Scientist: How does a binder grip a surface made mostly of loops, where small polar side chains sit among greasy ones? It has to cover the nonpolar patches while replacing the hydrogen bonds that water supplied. The target is a halocyanin domain-containing protein from Halobacteria, possibly just one domain of it, and the binder is a nanobody, numbered sequentially along its chain.

Target: MEMSRRQILAGSGVALIGSIAGCLGGDDATGSDGNGGDTPTDEETDGNNSGNQEVADYLSEIANYDGINDRTDEGSVTVRNGAVDGAGQQFVFDPAAIRVSLGTDVTWEWVDSNSHSVTAEDETFDSSLISGEGETWAYTFDEPGTYLYYCIAHRALEQKGAIVVE

Starting nanobody: EVQLVESGGGLVQAGGSLRLSCAASGSISSFFLVGWYRQAPGKQRVVVASIFSDGFIDYSNSVKGRFTISRDNAKNTVYLQMNSLKPEDTAVYYCWLLSYSGIDYWGQGTQVTVSS

Folding the sequences together gives this model.
């Protein structure tokens, strides 16, 4: 378990331009740091605000992120892996962010022929790199929290997503 | 367009060793990732070992400690040393390159068969 190594590895520390996130999250800026009084401008929804900012910061450069899609009424959800967004950007997770209930099975389906992974930033799950259109990988979310994830192969190209589990 | 040619596969008894080679028709040092995948019959094609552009090396858990990936940039060749082979290592092994633009390049594969 070389957790930090994967992050370092993917040059992802770079992708950490994570600061990037900061510039938008709800009006930008690193809404997450010491910024208690700072003014996030994002929409505030009941009950789920704690994950919203973290997801928005993480997905700030992701063009197909349009908020956290609520799927809490579904026992299983499919995310397309390697999709193309409406602007023609390759290598996206679609939807980019979803909210699910505890115990939900989430299945990623490879929709292109490229190599992809589903790899959590906190190392709670990792599909490894898999190739083949139509391949699937699934994970059951049994712990509440916000799970930020990426594709090892395409992290620098902003292939990132989020799962909020309640 | 980069072409990849694998060699070194074959039949080996469990506990044995093989060394796979992958010759590329172009510079491998210009790629983000180089590595090896394998596909057993009826299974997904999955990564076994990879070398990132910064030199970091990653292995799947099933081969860690038994397989060693390396490369020779001057020869544009990637290697996979496979030791302590098990029957479950039986698969077609594919050489793989990933460009910085996210495009995969694949070899045709070489069969490795590990007999008990």
């Amino acid at each position: 378990m070389e957790m930090s190594r994967r992050q370092i590895l993917a040059g992802s520390g770079v992708a950490l331009i994570g600061s990037i996130a900061g510039c938008l999250g709800g009006d930008d800026a690193t809404g997450s740091d010491g910024n208690g009084g700072d003014t996030p401008t994002d929409e505030e929804t009941d009950g789920n605000n704690s994950g919203n900012q973290e997801v928005a910061d993480y997905l700030s450069e992701i063009a197909n992120y349009d908020g956290i899609n609520d799927r809490t009424d579904e026992g299983s959800v499919t995310v397309r892996n390697g999709a193309v967004d409406g602007a023609g950007q390759q290598f996206v997770f679609d939807p980019a962010a979803i909210r699910v209930s505890l115990g939900t099975d989430v299945t990623w389906e490879w929709v292109d022929s490229n190599s992809h992974s589903v790899t959590a930033e906190d190392e709670t799950f990792d599909s490894s790199l898999i190739s083949g259109e139509g391949e699937t990988w699934a994970y059951t979310f049994d712990e509440p929290g916000t799970y930020l994830y990426y594709c090892i192969a395409h992290r620098a190209l902003e292939q990132k997503g989020a799962i909020v589990v309640e | 367009e980069v072409q990849l040619v694998e060699s070194g596969g074959g039949l080996v008894q469990a506990g044995g060793s093989l060394r796979l080679s992958c010759a590329a028709s172009g510079s491998i040092s210009s790629f983000f990732l180089v590595g090896w995948y394998r596909q057993a019959p009826g299974k997904q094609r999955v990564v076994v070992a990879s070398i990132f552009s910064d030199g970091f090396i990653d292995y799947s858990n099933s081969v860690k400690g038994r397989f060693t990936i390396s490369r020779d940039n001057a020869k544009n060749t990637v290697y996979l040393q496979m030791n302590s082979l098990k029957p479950e290592d039986t698969a077609v092994y594919y050489c793989w390159l990933l460009s910085y633009s996210g495009i995969d390049y694949w070899g045709q594969g070489t069969q490795v068969t590990v007999s008990s």

Colleague: The structures and binding effects here are all computed, and none is measured. The nanobody's framework lies along target Leu129 to Ser131, while CDR3 reaches target Asn114, Ser115, Ala153 and His154. Each mutant is compared with the template, the best design so far.

Scientist: What does Leu98Val do in CDR3?

Colleague: Predicted binding is much weaker. Leu98 rests against target Ala153, whereas the valine mutant has no reliable docking position. A shorter side chain, branched next to the backbone, may fail to reach that patch or may distort the loop.

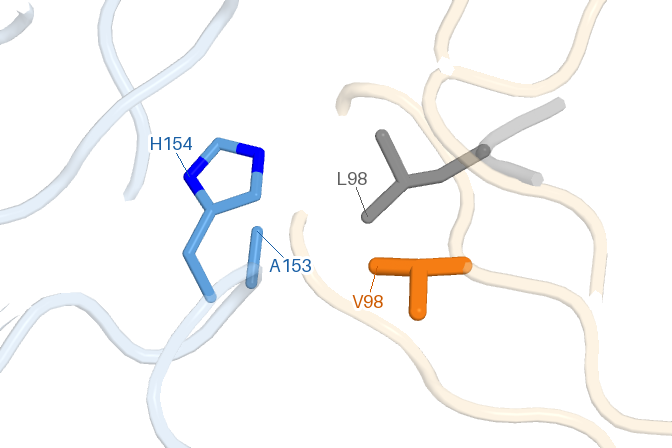
Leu98Val near target Ala153 and His154, with the old side chain gray, the new one orange and target residues blue. Here and below, any dashes link polar atoms that lie close in one sampled model; a bond that most other predictions lack is treated as absent in the text.

Scientist: And Gly102Leu, in the same loop?

Colleague: It is predicted to destabilize the complex severely. The backbone of Gly102 hydrogen-bonds to target His154, and with leucine no dependable arrangement emerges. Glycine allows backbone angles and close approaches that other residues resist, which may matter here.

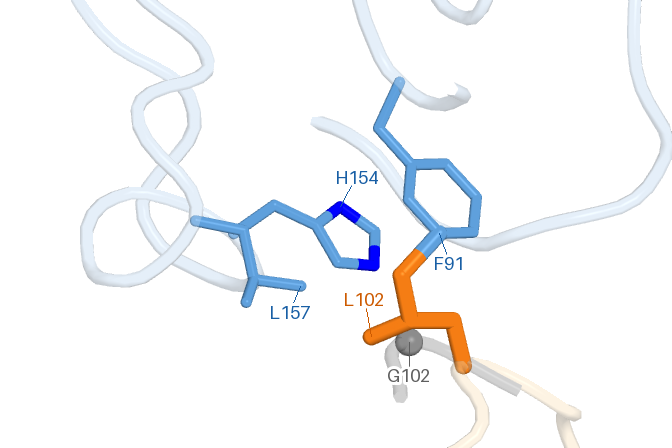
Gly102Leu with target Phe91, His154 and Leu157.

Scientist: How does Asp104Thr fare, also in CDR3?

Colleague: The modelled interaction gets far weaker. Asp104 lies against target Asn114 and hydrogen-bonds to both the backbone and side chain of target Ser115. The mutant's placement is uncertain, and I suspect threonine's hydroxyl cannot match the reach of the carboxylate.

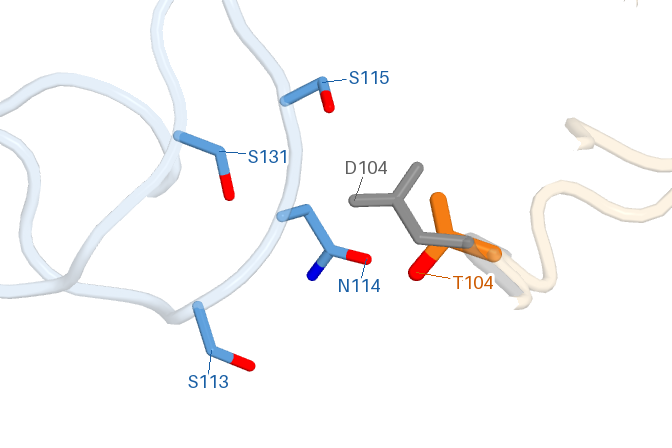
Asp104Thr laid onto the earlier pose, beside target Asn114, Ser115 and Ser131.

Scientist: What about Phe56Arg in CDR2?

Colleague: Predicted binding is stronger, so this mutant becomes the template. Phe56 leans on target Arg5, but Arg56 keeps no consistent contact with the target. The contacts don't explain the gain.

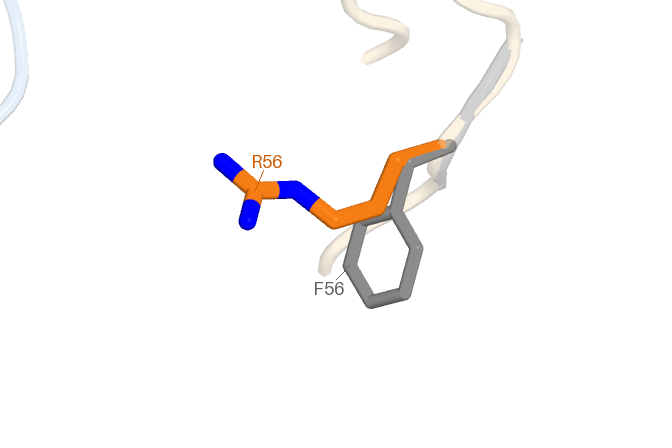
Phe56Arg with the old binder laid onto the new pose and no target residue close enough to draw.

Scientist: What happens with Tyr100Asn in CDR3?

Colleague: That mutant is expected to be a weaker binder. Either residue only grazes target Leu157, and the nanobody's Trp96 even regains a hydrogen bond to target Ser115 that the starting design has and the template lacks. The ring may help shape the loop, though the contacts don't show it.

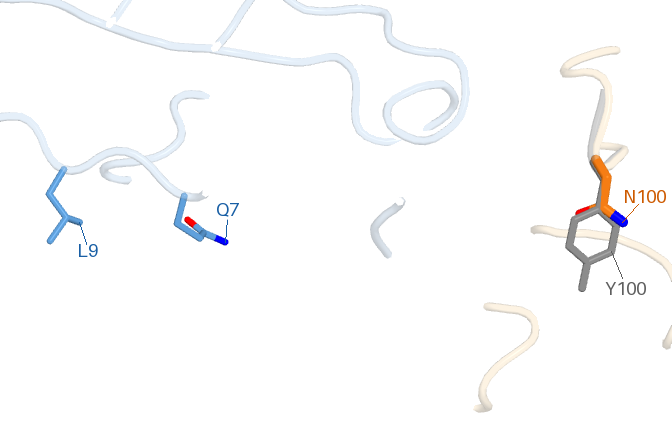
Tyr100Asn with target Gln7 and Leu9.

Scientist: And Asp104Met?

Colleague: Predicted binding is far weaker. In the template, Asp104 still sits against target Asn114 and bonds to the Ser115 backbone, but the mutant cannot be placed with confidence. Methionine's sulfur is a poor hydrogen-bond acceptor, probably no substitute for a carboxylate oxygen.

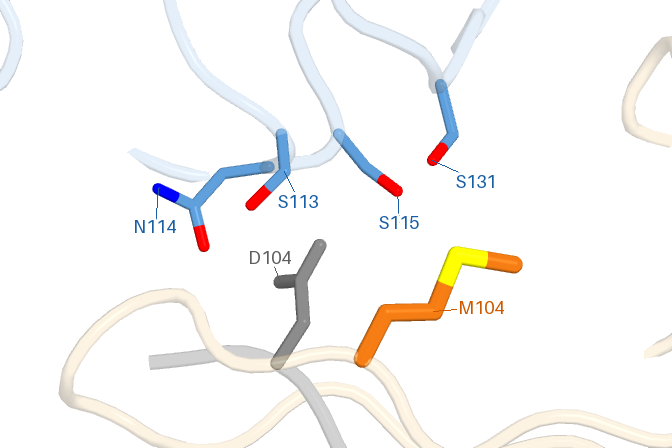
Asp104Met beside target Ser113, Asn114, Ser115 and Ser131.

Scientist: What does Phe32Tyr do in CDR1?

Colleague: It is predicted to stabilize the complex, and it joins Arg56 in the template. Phe32 just brushes target Ala153, while Tyr32 brushes Ile152 as well, and the nanobody shifts on the target. The hydroxyl may suit a partly exposed rim, but the benefit could also come from the shift.

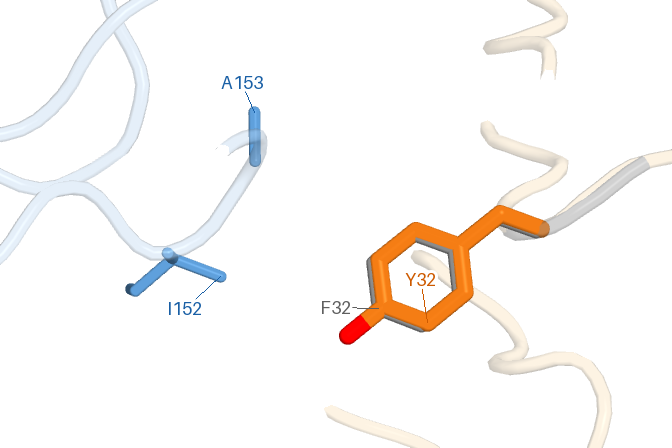
Phe32Tyr near target Ile152 and Ala153, with the old binder laid onto the new pose.

Scientist: How about Asp104Leu?

Colleague: The mutant is expected to be a much weaker binder. Aspartate's contacts with target Asn114 and Ser115 give way to an uncertain placement. Leucine has roughly aspartate's shape without its polarity, so filling the space seems insufficient.

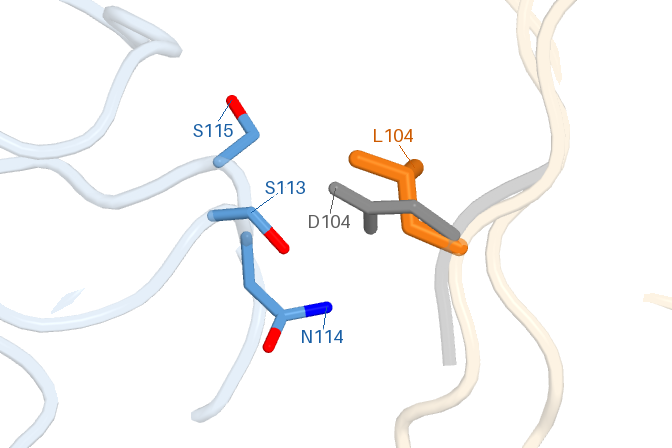
Asp104Leu laid onto the earlier pose, beside target Ser113, Asn114 and Ser115.

Scientist: And Leu33Met in CDR1?

Colleague: The modelled interaction gets stronger, and Met33 is carried forward with Tyr32 and Arg56. Leu33 lightly touches target Ala153, whereas methionine skims Leu129 and Ile152. A flexible, unbranched chain may settle more easily between those hydrophobic residues, though the contacts are faint.

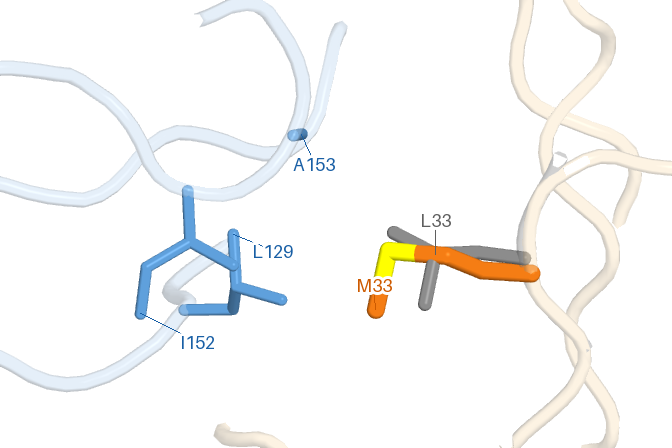
Leu33Met with target Leu129, Ile152 and Ala153.

Scientist: What does Met33Phe do there?

Colleague: Predicted binding becomes much weaker. Methionine's light contacts with target Leu129 and Ile152 have no trustworthy counterpart, because the mutant's docking is unresolved. All three residues at this position are hydrophobic, so shape is the likely issue, with a rigid ring fitting worst.

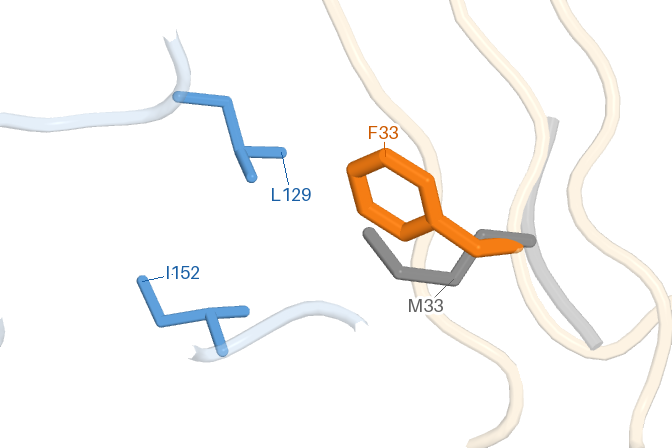
Met33Phe near target Leu129 and Ile152.

Scientist: What about Gly102Ala?

Colleague: It is predicted to destabilize the complex. Alanine meets target Phe91, but the backbone hydrogen bond to target His154 disappears, and the nanobody's Asp104 loses its contact with target Asn114. Even a methyl group appears to disturb the loop.

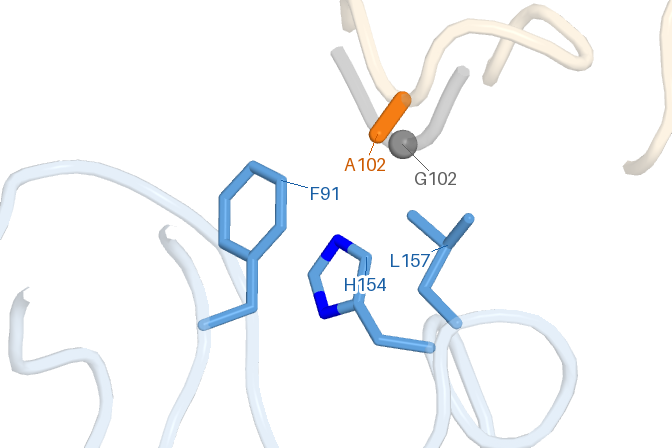
Gly102Ala with target Phe91, His154 and Leu157.

Scientist: And Arg56Ile in CDR2?

Colleague: Predicted binding is about the same, so the template keeps arginine. Isoleucine restores a contact with target Arg5, to no evident benefit. It also suggests that the earlier gain over phenylalanine does not require a positive charge.

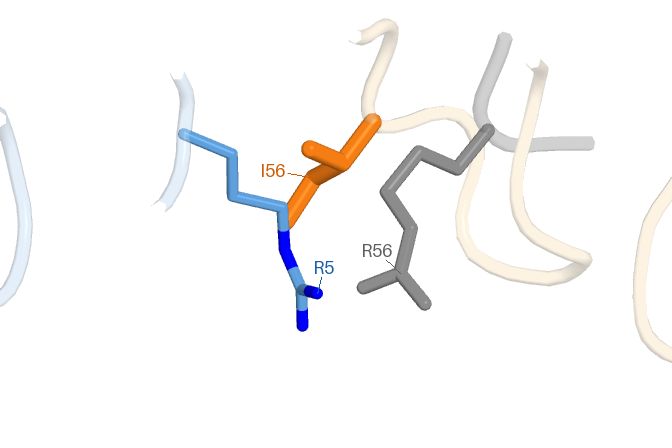
Arg56Ile beside target Arg5.

Scientist: How does Ser101Asp fare in CDR3?

Colleague: The modelled interaction is essentially unchanged, and serine stays. Both residues only skirt target Phe91 and Leu157. The position is probably exposed enough for the new charge to remain in water.

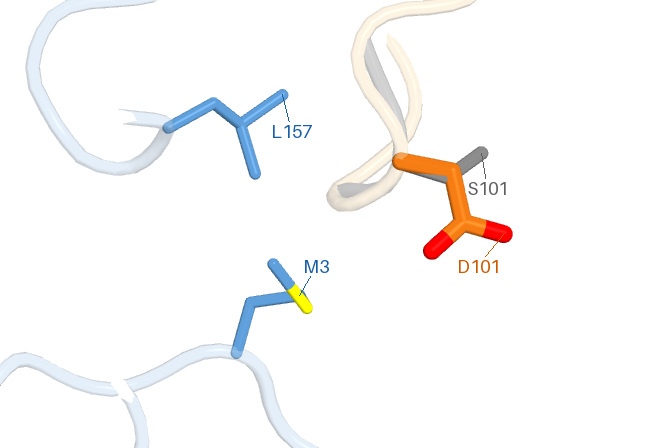
Ser101Asp with target Met3 and Leu157.

Scientist: What happens with Gly102Met?

Colleague: This mutant is expected to be a weaker binder. Methionine lies against target Phe91, His154 and Leu157, but the backbone bond to His154 is gone, as is the contact between the nanobody's Asp104 and target Asn114. The added hydrophobic contact apparently doesn't repay those losses.

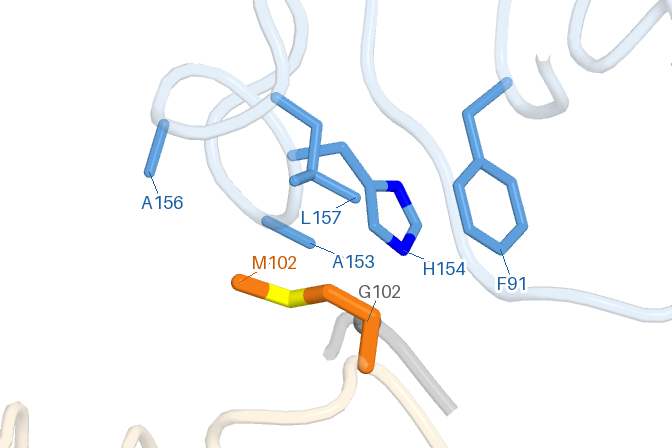
Gly102Met with target Phe91, Ala153, His154 and Leu157.

Scientist: And Gly102Ser?

Colleague: Predicted binding is far weaker. Serine trades the bond to target His154 for contact with Phe91. The nanobody's Trp96 gains contact with target Leu129, but Asp104 loses both Asn114 and its bond to the Ser115 backbone. Since serine fares worse than methionine, size alone can't explain this position. More likely, the loop needs a conformation that glycine allows.

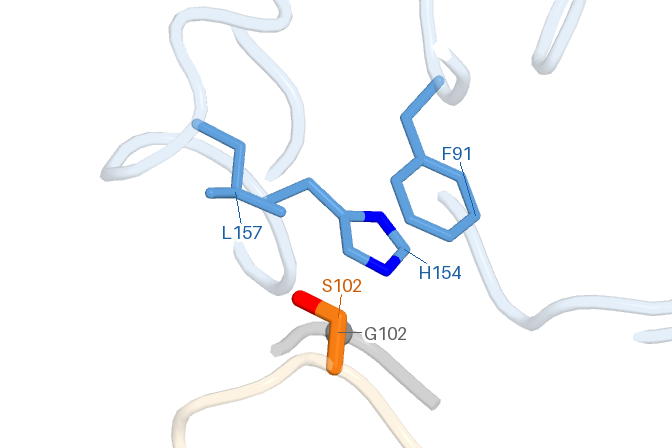
Gly102Ser with target Phe91, His154 and Leu157.

Scientist: What does Asp104Asn do?

Colleague: The modelled interaction gets weaker. Asparagine stays against target Asn114 and hydrogen-bonds to it, but gives up the bond to the Ser115 backbone. The nanobody's Arg45 also swaps its side-chain hydrogen bond to target Ser131 for simple contact. The amide seems a partial substitute, keeping aspartate's shape and polarity without its charge.

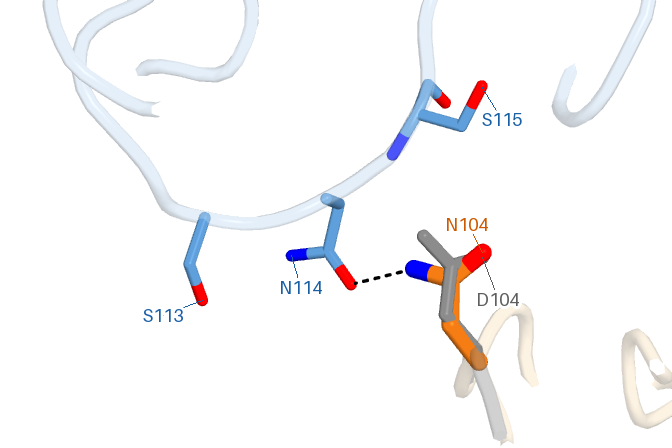
Asp104Asn beside target Ser113, Asn114 and Ser115.

Scientist: How about Ser101Val?

Colleague: Predicted binding hardly changes, and the template stays as it is. Valine, like serine, makes only glancing contact with target Phe91 and Leu157. With polar, charged and hydrophobic residues faring alike, this side chain seems to contribute little.

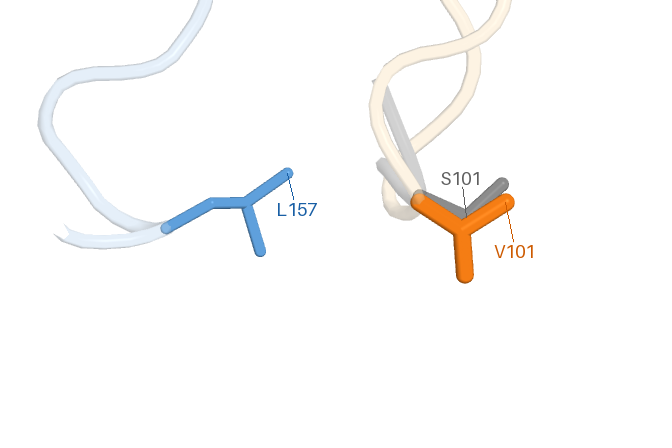
Ser101Val near target Leu157.

Scientist: And Asp104Arg?

Colleague: It is predicted to destabilize the complex greatly. Aspartate's hold on target Asn114 and Ser115 is replaced by no credible docking at all. Arginine is long, positive and a hydrogen-bond donor, presumably a poor match where a short acceptor fits.

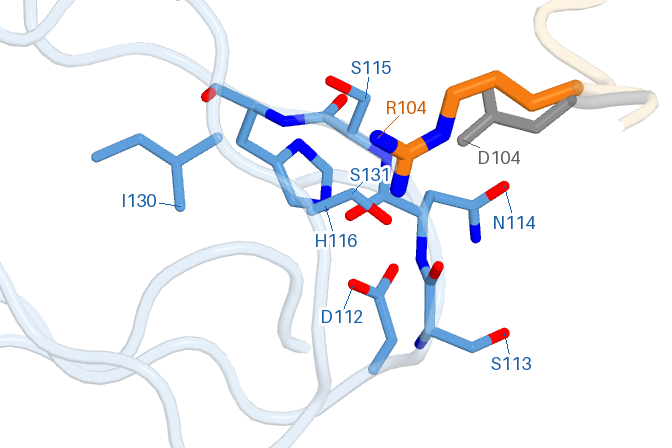
Asp104Arg laid onto the earlier pose, beside target Asn114, Ser115, His116 and Ser131.

Scientist: Which design comes out best overall?

Colleague: The template carrying Phe32Tyr, Leu33Met and Phe56Arg. It is expected to be a much stronger binder than the starting nanobody, and its interface is predicted with confidence.

Final nanobody: EVQLVESGGGLVQAGGSLRLSCAASGSISSFYMVGWYRQAPGKQRVVVASIFSDGRIDYSNSVKGRFTISRDNAKNTVYLQMNSLKPEDTAVYYCWLLSYSGIDYWGQGTQVTVSS

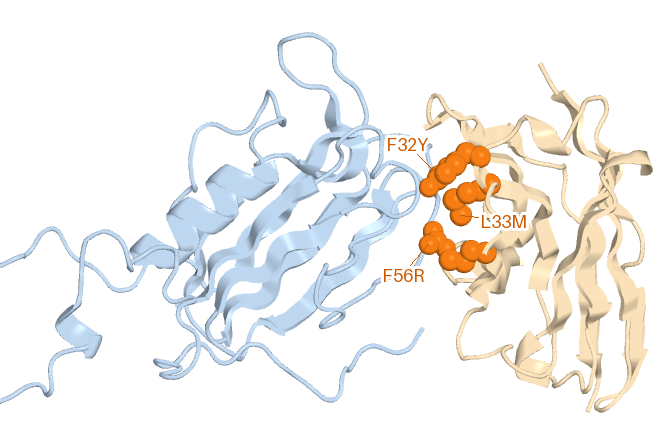
The whole final complex, with the target pale blue, the binder pale orange and side chains that differ from the start as orange spheres.

Scientist: So what does this target want from a binder?

Colleague: The predictions favor a CDR3 with Asp104 as a short, charged acceptor for the target's Ser115 backbone, Gly102 free to bond to target His154, and Leu98 against target Ala153. Tyrosine is preferred to asparagine at binder position 100, while 101 tolerates varied chemistry.

The framework supplies much of the remaining interface, although no mutant tests it. Its Arg45 and Val47 pair backbone to backbone with target Ser131 and Leu129, Gln44 bonds to target Glu135 and Thr136, Tyr37 bonds to target Ser115, and Trp106 covers target Ser131. Also untested are Trp96 against target Ser115 and Phe52 against target Ile152.

At the binder's rim, the predictions favor tyrosine at 32, flexible methionine at 33, and arginine or isoleucine over phenylalanine at 56. They argue against phenylalanine at 33, valine at 98, replacing Asp104, and adding a side chain at 102, even one that gains hydrophobic contact.